# Side-chain edits in a minibinder for a MarR family regulator

The target was a MarR family transcriptional regulator from unclassified Euryarchaeota.

Target sequence: MVVASGDHGISSEMQDLRESDREVLELLRNEPASAVGFQGLKRRLHLHPEKLSRALRRLERDDLVEKTDLGYRIGERARDLLTPTAMKPAIPSIPILQTFLPPEVDLQELATYLRGKWFGALRWYGLMETSEELTLSWLSEDDAIQIDARLRTGALSIDAHFSEAAQFPAATMAGHELFQHIAQAYGRVRMNG

Starting binder: MKIAFFIYDPELGVLDIELIEISEFDEYGFELEKEIQLSENIVQYTLKDKYGRITKITIYREN

Backbone model:
């Protein structure tokens, strides 16, 4: 039964949040590479400490925010519910590279090495895991281009999402830059194994 | 434009990573199966290695 997941365009769960809760989530979504401390959140959001503390407690209880030793970051449940707001493709996706990946590659180890890292102008966006595939995503600096690396046993693909034809050359070059970093990461993993 | 490219020999279990110009693909044992012009400066190649493995790759050219 998929009735609840059929809502269009905007996550209804995001619309049900208190204003302060939504502001925290939006800020943490825009800081995907690192955790943000309580004082950093207070400064950026201009919230009273008591109000911010209550917002973080609610969000942590609901698994929408994760508290770490380094601060607060977006939780996995919130990543599952969020729709990429910067990605509005005129074309669903464009393949930049599809290639063979040796079957002995440990996909989880490779993904662990890559997640959270920024590569040149590409900012880490998130990871989605299904039973058959890991999708790692990065955004360009202006959020206009999203590059996805899809890892599955035996195969790797790099896809780009963009909404304007003028972005095609930049998306192509960004996809190849990402793949070069992935190839370097594979070389490091292989040397250690 | 140089791109990273996987060269894999499944019989030896060896993967090499090369930075190549796309025009060099035949020196690495790939055959061109298909070439599609996606825009004035964007072309997509479908390459096949001697083991039948397919690599699809999109290239930007400044011409």
């Amino acid at each position: 039964m998929v009735v609840a997941s059929g809502d269009h365009g905007i996550s209804s769960e995001m619309q049900d949040l208190r204003e302060s809760d939504r502001e925290v989530l939006e800020l943490l979504r825009n800081e995907p590479a690192s955790a943000v401390g309580f004082q950093g959140l207070k400064r950026r959001l201009h919230l009273h400490p008591e109000k911010l503390s209550r917002a973080l407690r609610r969000l942590e209880r609901d698994d929408l925010v994760e508290k770490t030793d380094l601060g607060y970051r977006i939780g996995e449940r919130a990543r599952d519910l969020l729709t990429p707001t910067a990605m509005k493709p005129a074309i669903p996706s464009i393949p930049i590279l599809q290639t063979f990946l040796p079957p002995e590659v440990d996909l989880q180890e490779l993904a662990t090495y890559l997640r959270g890292k920024w590569f040149g102008a590409l900012r880490w966006y998130g990871l989605m895991e299904t039973s058959e595939e890991l999708t790692l995503s990065w955004l360009s600096e202006d959020d206009a281009i999203q590059i996805d690396a899809r890892l599955r046993t035996g195969a790797l693909s790099i896809d780009a999402h963009f909404s304007e034809a003028a972005q095609f050359p930049a998306a192509t070059m960004a996809g190849h830059e990402l793949f070069q970093h992935i190839a370097q990461a594979y070389g490091r993993v292989r040397m250690n194994g | 434009m140089k791109i990273a490219f996987f060269i894999y020999d499944p019989e030896l279990g060896v993967l090499d990573i090369e930075l190549i110009e796309i025009s060099e693909f035949d020196e690495y044992g790939f055959e061109l199966e298909k070439e599609i012009q996606l825009s004035e400066n964007i072309v997509q190649y479908t390459l096949k290695d001697k083991y039948g493995r397919i690599t699809k790759i999109t290239i930007y050219r400044e011409n």

All structures and outcomes described here were computed, and none was measured in an experiment.

## Strands facing the target's helix and sheet

The first mutant was Ala4Pro, in the binder's first strand, where alanine touched the target's helical residues Phe179 and Gln180. It ranked about level with the starting design, which remained the working design. Proline met the target's Thr99 and Phe179, while binder Phe6 shifted from those residues toward Phe100 and Pro102. Gains and losses in this rearrangement may have canceled.

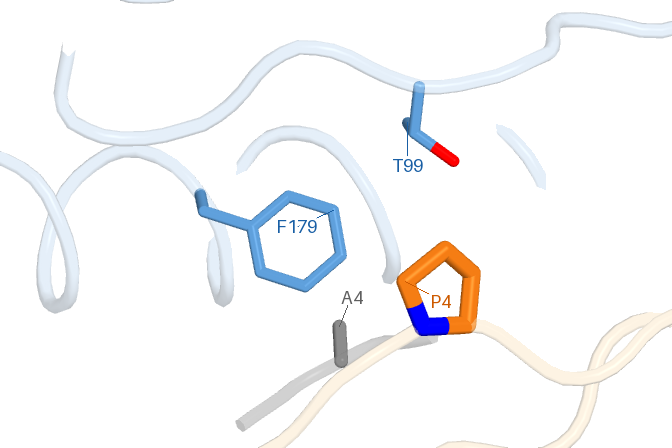
Ala4Pro near target Thr99 and Phe179, with the old binder laid onto the new pose, the old side chain gray, the new one orange and target residues blue. Throughout, dashed lines are the polar contacts of just the one model drawn; the discussion ignores those that don't recur across predictions.

Thr58Asp altered the fifth strand. Threonine paired its backbone with target Ile96, lay against that residue, and also hydrogen-bonded to His176 and the backbone of Pro95. The mutant ranked far worse. No reliable binding arrangement emerged, perhaps because a charged group was costly to bury at this junction.

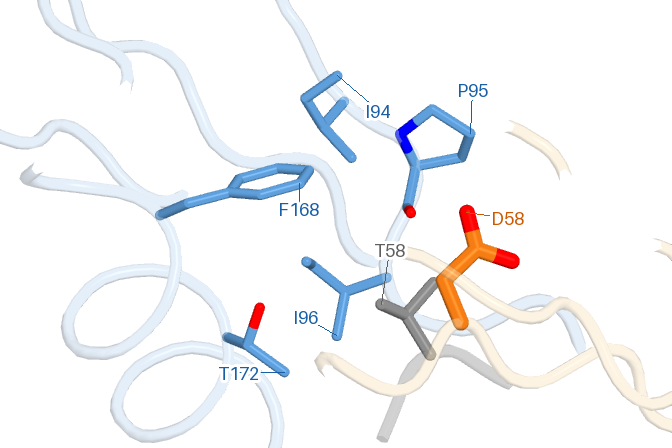
Thr58Asp with target Ile94, Pro95, Ile96, Phe168 and Thr172.

In the second strand, Leu19Ile replaced a leucine resting against target Gln180. The prediction was essentially unchanged, and leucine stayed. Isoleucine made no consistent contact with the target, suggesting that the original contact contributed little.

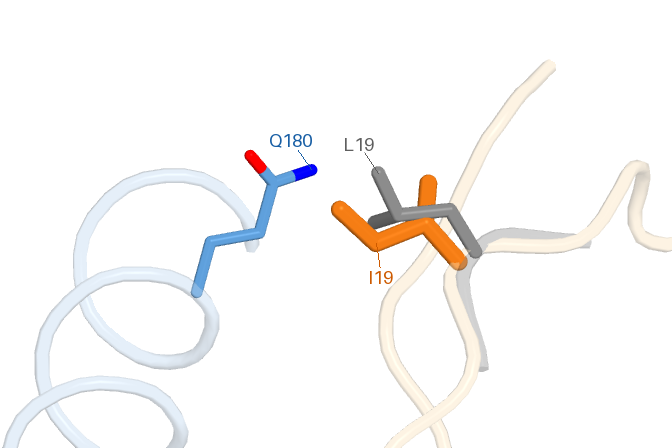
Leu19Ile beside target Gln180.

Lys56Ile changed a fifth-strand residue that touched target Gln98 and paired with its backbone. This mutant came out ahead in the prediction and became the working design. Isoleucine kept the same interactions, so contacts alone did not explain the gain. Side chains branched at the beta carbon favor strand conformations, and this one may have steadied the pairing.

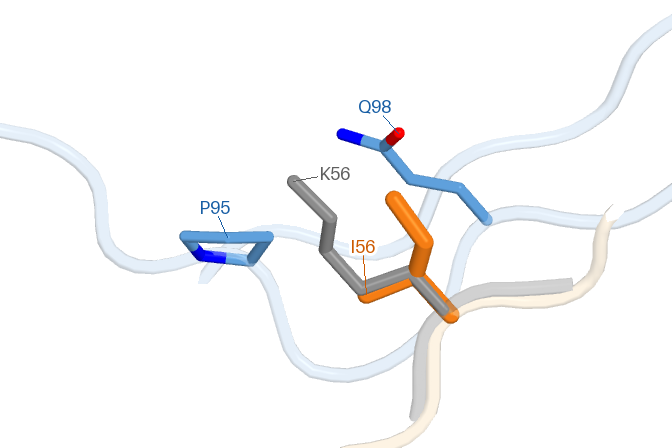
Lys56Ile with target Pro95 and Gln98.

## Contacts around the paired strands

Leu15His replaced a second-strand leucine that lay against the target's Pro102 and Tyr186. The edit was computed to be unfavorable. Histidine retained Pro102, reached Arg190 and hydrogen-bonded to Tyr186, while binder Phe6 traded target Thr99 and Ala183 for Tyr186. The new hydrogen bond apparently did not repay the disturbed nonpolar packing.

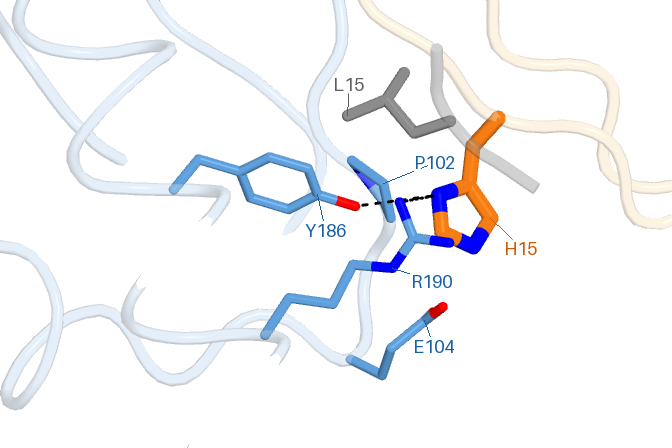
Leu15His among target Pro102, Glu104, Tyr186 and Arg190.

At the binder's amino terminus, Met1Ile replaced a methionine touching target Met173 and His176. The result was a poorer predicted binder. Isoleucine had no persistent partner on the target, probably because its shorter, branched side chain lacked methionine's flexible reach.

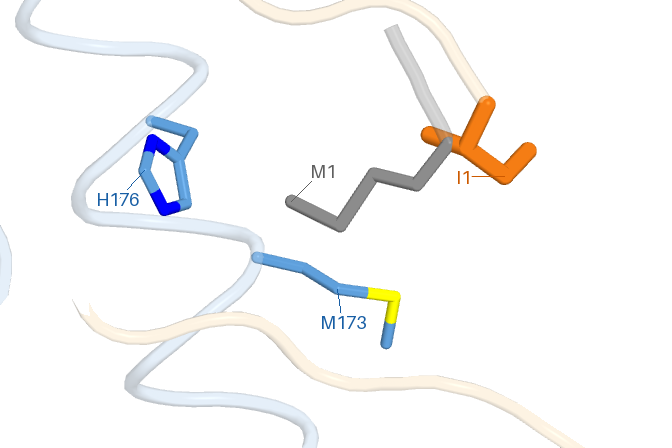
Met1Ile near target Met173 and His176.

Thr58Gly removed the side chain from the threonine that engaged target Pro95, Ile96 and His176. It fell far behind in the prediction. The complex could not be modelled with any certainty. Glycine offers no side-chain packing and loosens a strand, either of which could have undermined the pairing.

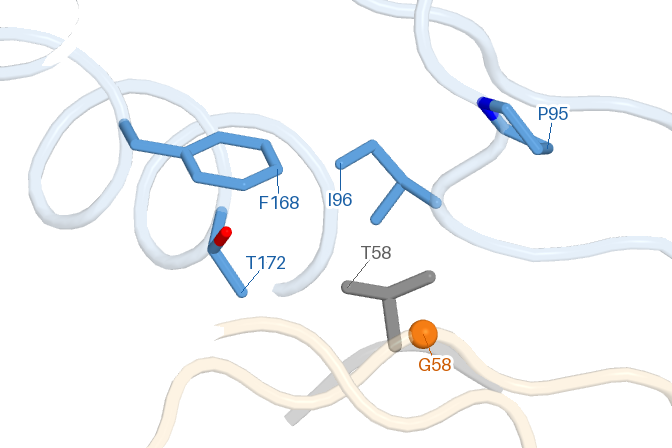
Thr58Gly with target Pro95, Ile96, Phe168 and Thr172.

Leu19Phe put an aromatic ring in place of the leucine beside target Gln180. The ranking hardly moved, and the edit was not kept. Phenylalanine still touched Gln180. Together with the isoleucine result, this suggested a position tolerant of different hydrophobic shapes.

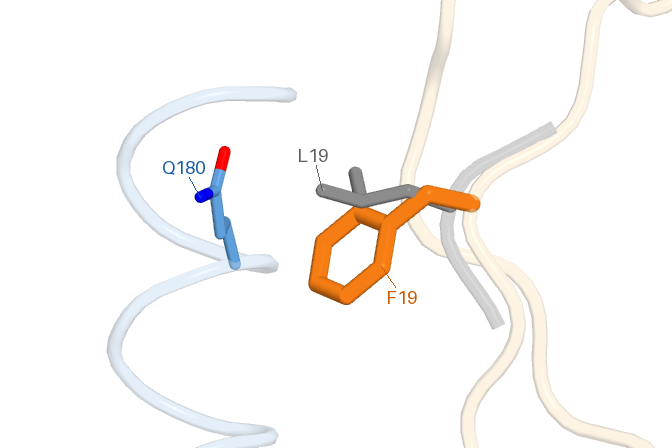
Leu19Phe beside target Gln180.

In the fourth strand, Ile42Gln replaced an isoleucine in contact with target Phe168 and Pro169. It ranked worse. Glutamine kept only Phe168, and binder Leu38 lost its own contact with that ring. A polar amide probably suited this hydrophobic patch poorly, and new hydrogen bonds elsewhere did not compensate.

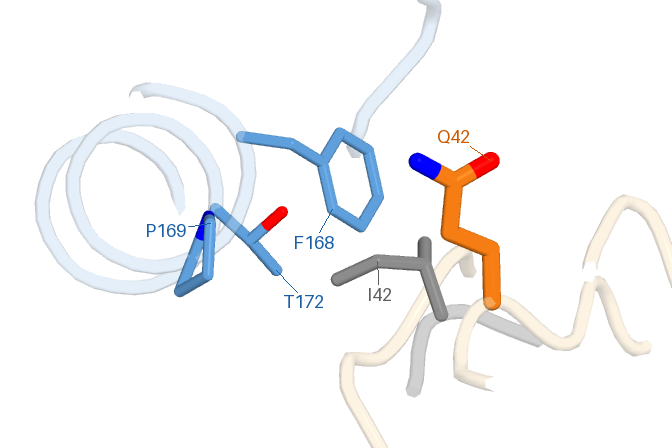
Ile42Gln with target Phe168, Pro169 and Thr172.

Tyr60Trp enlarged the fifth-strand aromatic residue that rested on target Pro169. The mutant came out behind in the prediction. Tryptophan touched the same proline, and binder Ser39 and Phe6 gained contacts, so no lost interaction explained the decline. The larger ring may simply have fitted less comfortably.

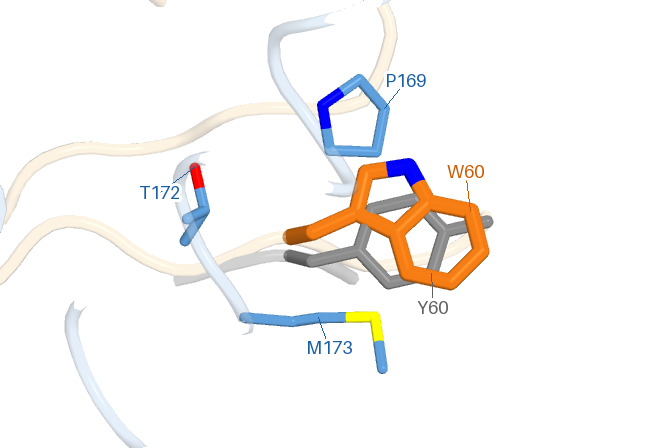
Tyr60Trp near target Pro169, Thr172 and Met173.

## The fifth strand along the target's sheet

Ile56Val trimmed the isoleucine paired with target Gln98. It ranked about the same, so isoleucine remained. Valine preserved both the backbone pairing and the contact with Gln98, consistent with compact beta branching mattering more than isoleucine's extra carbon.

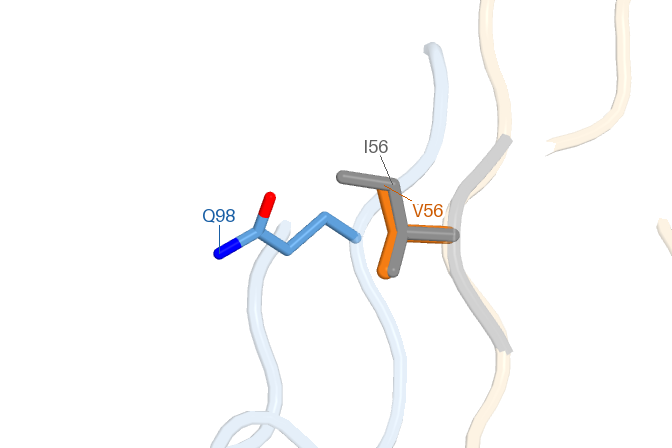
Ile56Val beside target Gln98.

Ile56Trp placed a bulky ring at that same position opposite target Gln98. This was a much poorer predicted binder. Tryptophan kept the pairing and also reached target Pro95, but neighboring binder Ile57 lost contact with target Leu97. The bulk may have disturbed the fit between the strands in a way that isoleucine and valine did not.

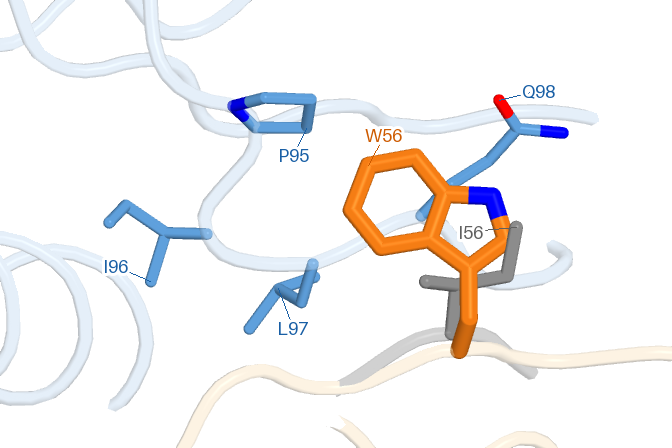
Ile56Trp along target Pro95, Ile96, Leu97 and Gln98.

Thr58Val exchanged a hydroxyl for a methyl group on the residue engaging target Pro95, Ile96 and His176. The edit was computed to be unfavorable, though less severely than aspartate or glycine. Valine kept the interactions with Ile96 and His176 but lost the hydrogen bond to Pro95. Its threonine-like shape probably preserved the pairing, with the missing bond a plausible cost.

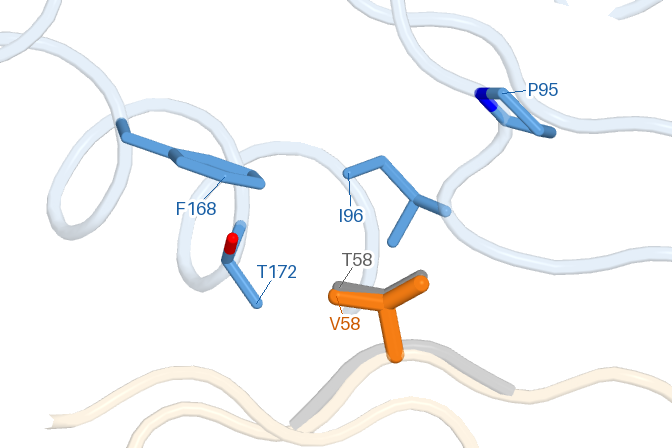
Thr58Val with target Pro95, Ile96, Phe168 and Thr172.

## The first and fifth strands at the target's helix

Ala4Asn introduced a larger, polar side chain where alanine touched target Phe179 and Gln180. The mutant ranked worse. Asparagine retained only Phe179, and its amide was probably a poor match for the close approach to that nonpolar ring.

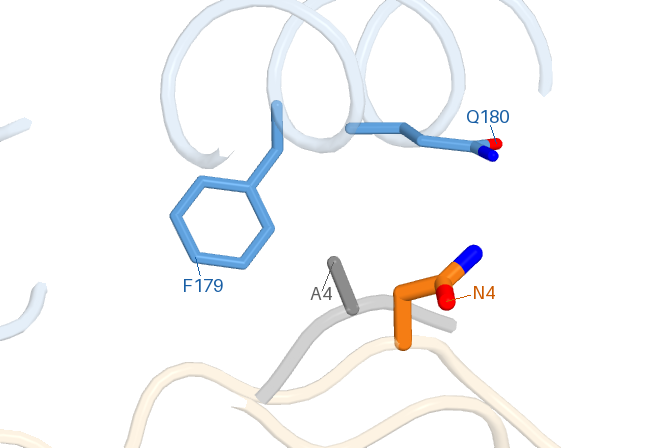
Ala4Asn against target Phe179 and Gln180.

One position earlier in the first strand, Ile3Tyr replaced an isoleucine touching target His176. It proved a better predicted binder and became the working design, joining isoleucine at position 56. Tyrosine also contacted His176, while binder Met1 gave up that residue. An aromatic ring may have covered the histidine more effectively, although the contacts did not establish this.

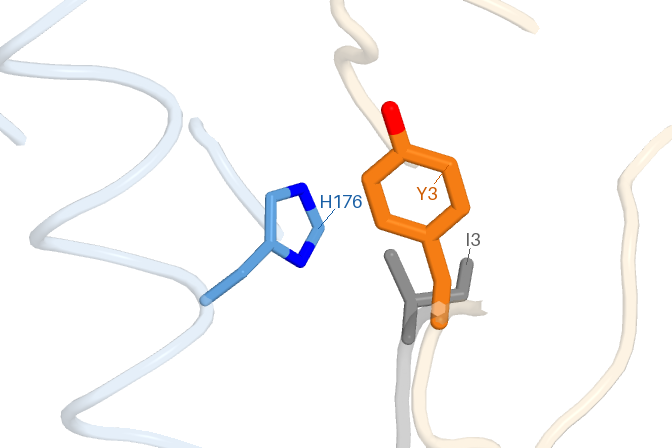
Ile3Tyr beside target His176.

Thr58Val was then tested with Tyr3 present, again replacing the threonine that engaged target Pro95, Ile96 and His176. This time the predicted effect was roughly neutral, and threonine was retained. Valine again lost the Pro95 hydrogen bond, but now touched target Phe168, and binder Leu19 regained target Gln180. The added packing may have offset the loss, so the hydroxyl's value seemed to depend on context.

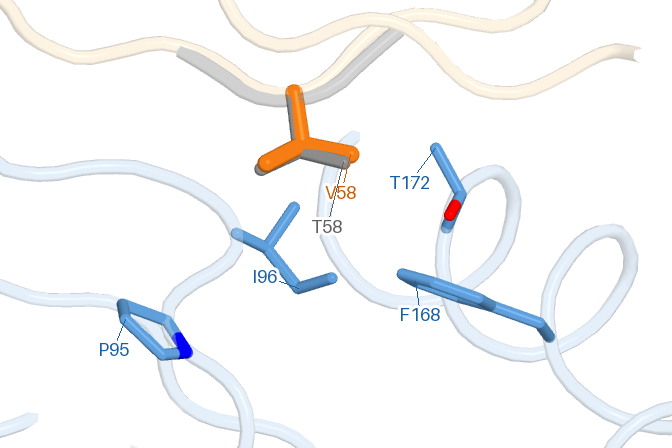
Thr58Val in the Tyr3 background, with target Pro95, Ile96, Phe168 and Thr172.

Ala4Pro was also repeated, at an alanine that now touched only target Phe179. It ranked far worse than the working design. Proline contacted both Phe179 and Gln180, which did not account for the drop. Proline lacks a backbone amide hydrogen and constrains a strand; the starting design may have absorbed this by rearranging, whereas the design carrying Tyr3 and Ile56 perhaps could not.

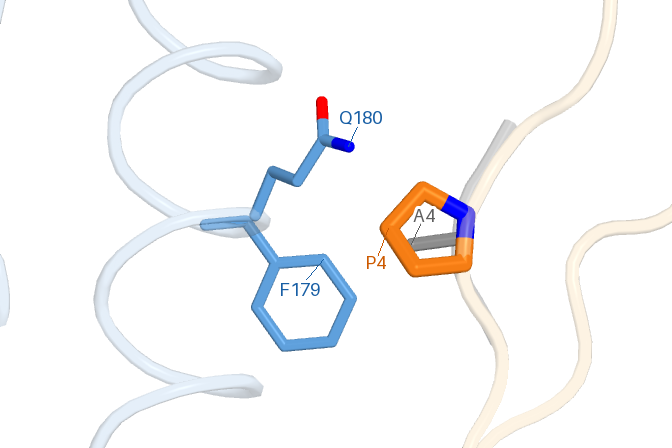
Ala4Pro in the Tyr3 background, against target Phe179 and Gln180.

## What the target favored

The best design overall carried Ile3Tyr + Lys56Ile. It ranked far better than the starting design, and its interface was predicted with confidence.

Final binder: MKYAFFIYDPELGVLDIELIEISEFDEYGFELEKEIQLSENIVQYTLKDKYGRITIITIYREN

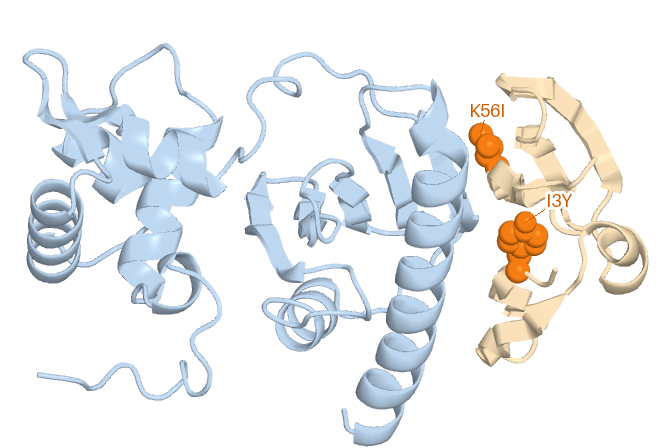
The final complex, with the target pale blue, the binder pale orange and the side chains that differ from the start as orange spheres.

The predictions favored a binder whose fifth strand paired with the target's Ile96 and Gln98. Binder positions 56 and 58 did best with compact, beta-branched residues: isoleucine or valine at 56, and threonine at 58, where valine matched it in only one background. Tryptophan at 56 and aspartate or glycine at 58 were strongly disfavored.

Against the target's helical surface, the predictions favored tyrosine at binder position 3 beside His176, a small alanine at 4 against Phe179, and methionine at 1 reaching Met173. Nonpolar Leu15 and Ile42 outranked their polar replacements, Tyr60 outranked tryptophan, and position 19 accepted each hydrophobic residue tried. Binder Phe6 and Ile57 also lay within the interface but were never edited. The changes to avoid, by these predictions, were polar groups on nonpolar patches, excess bulk along the paired strand and proline at position 4, even when they added contacts.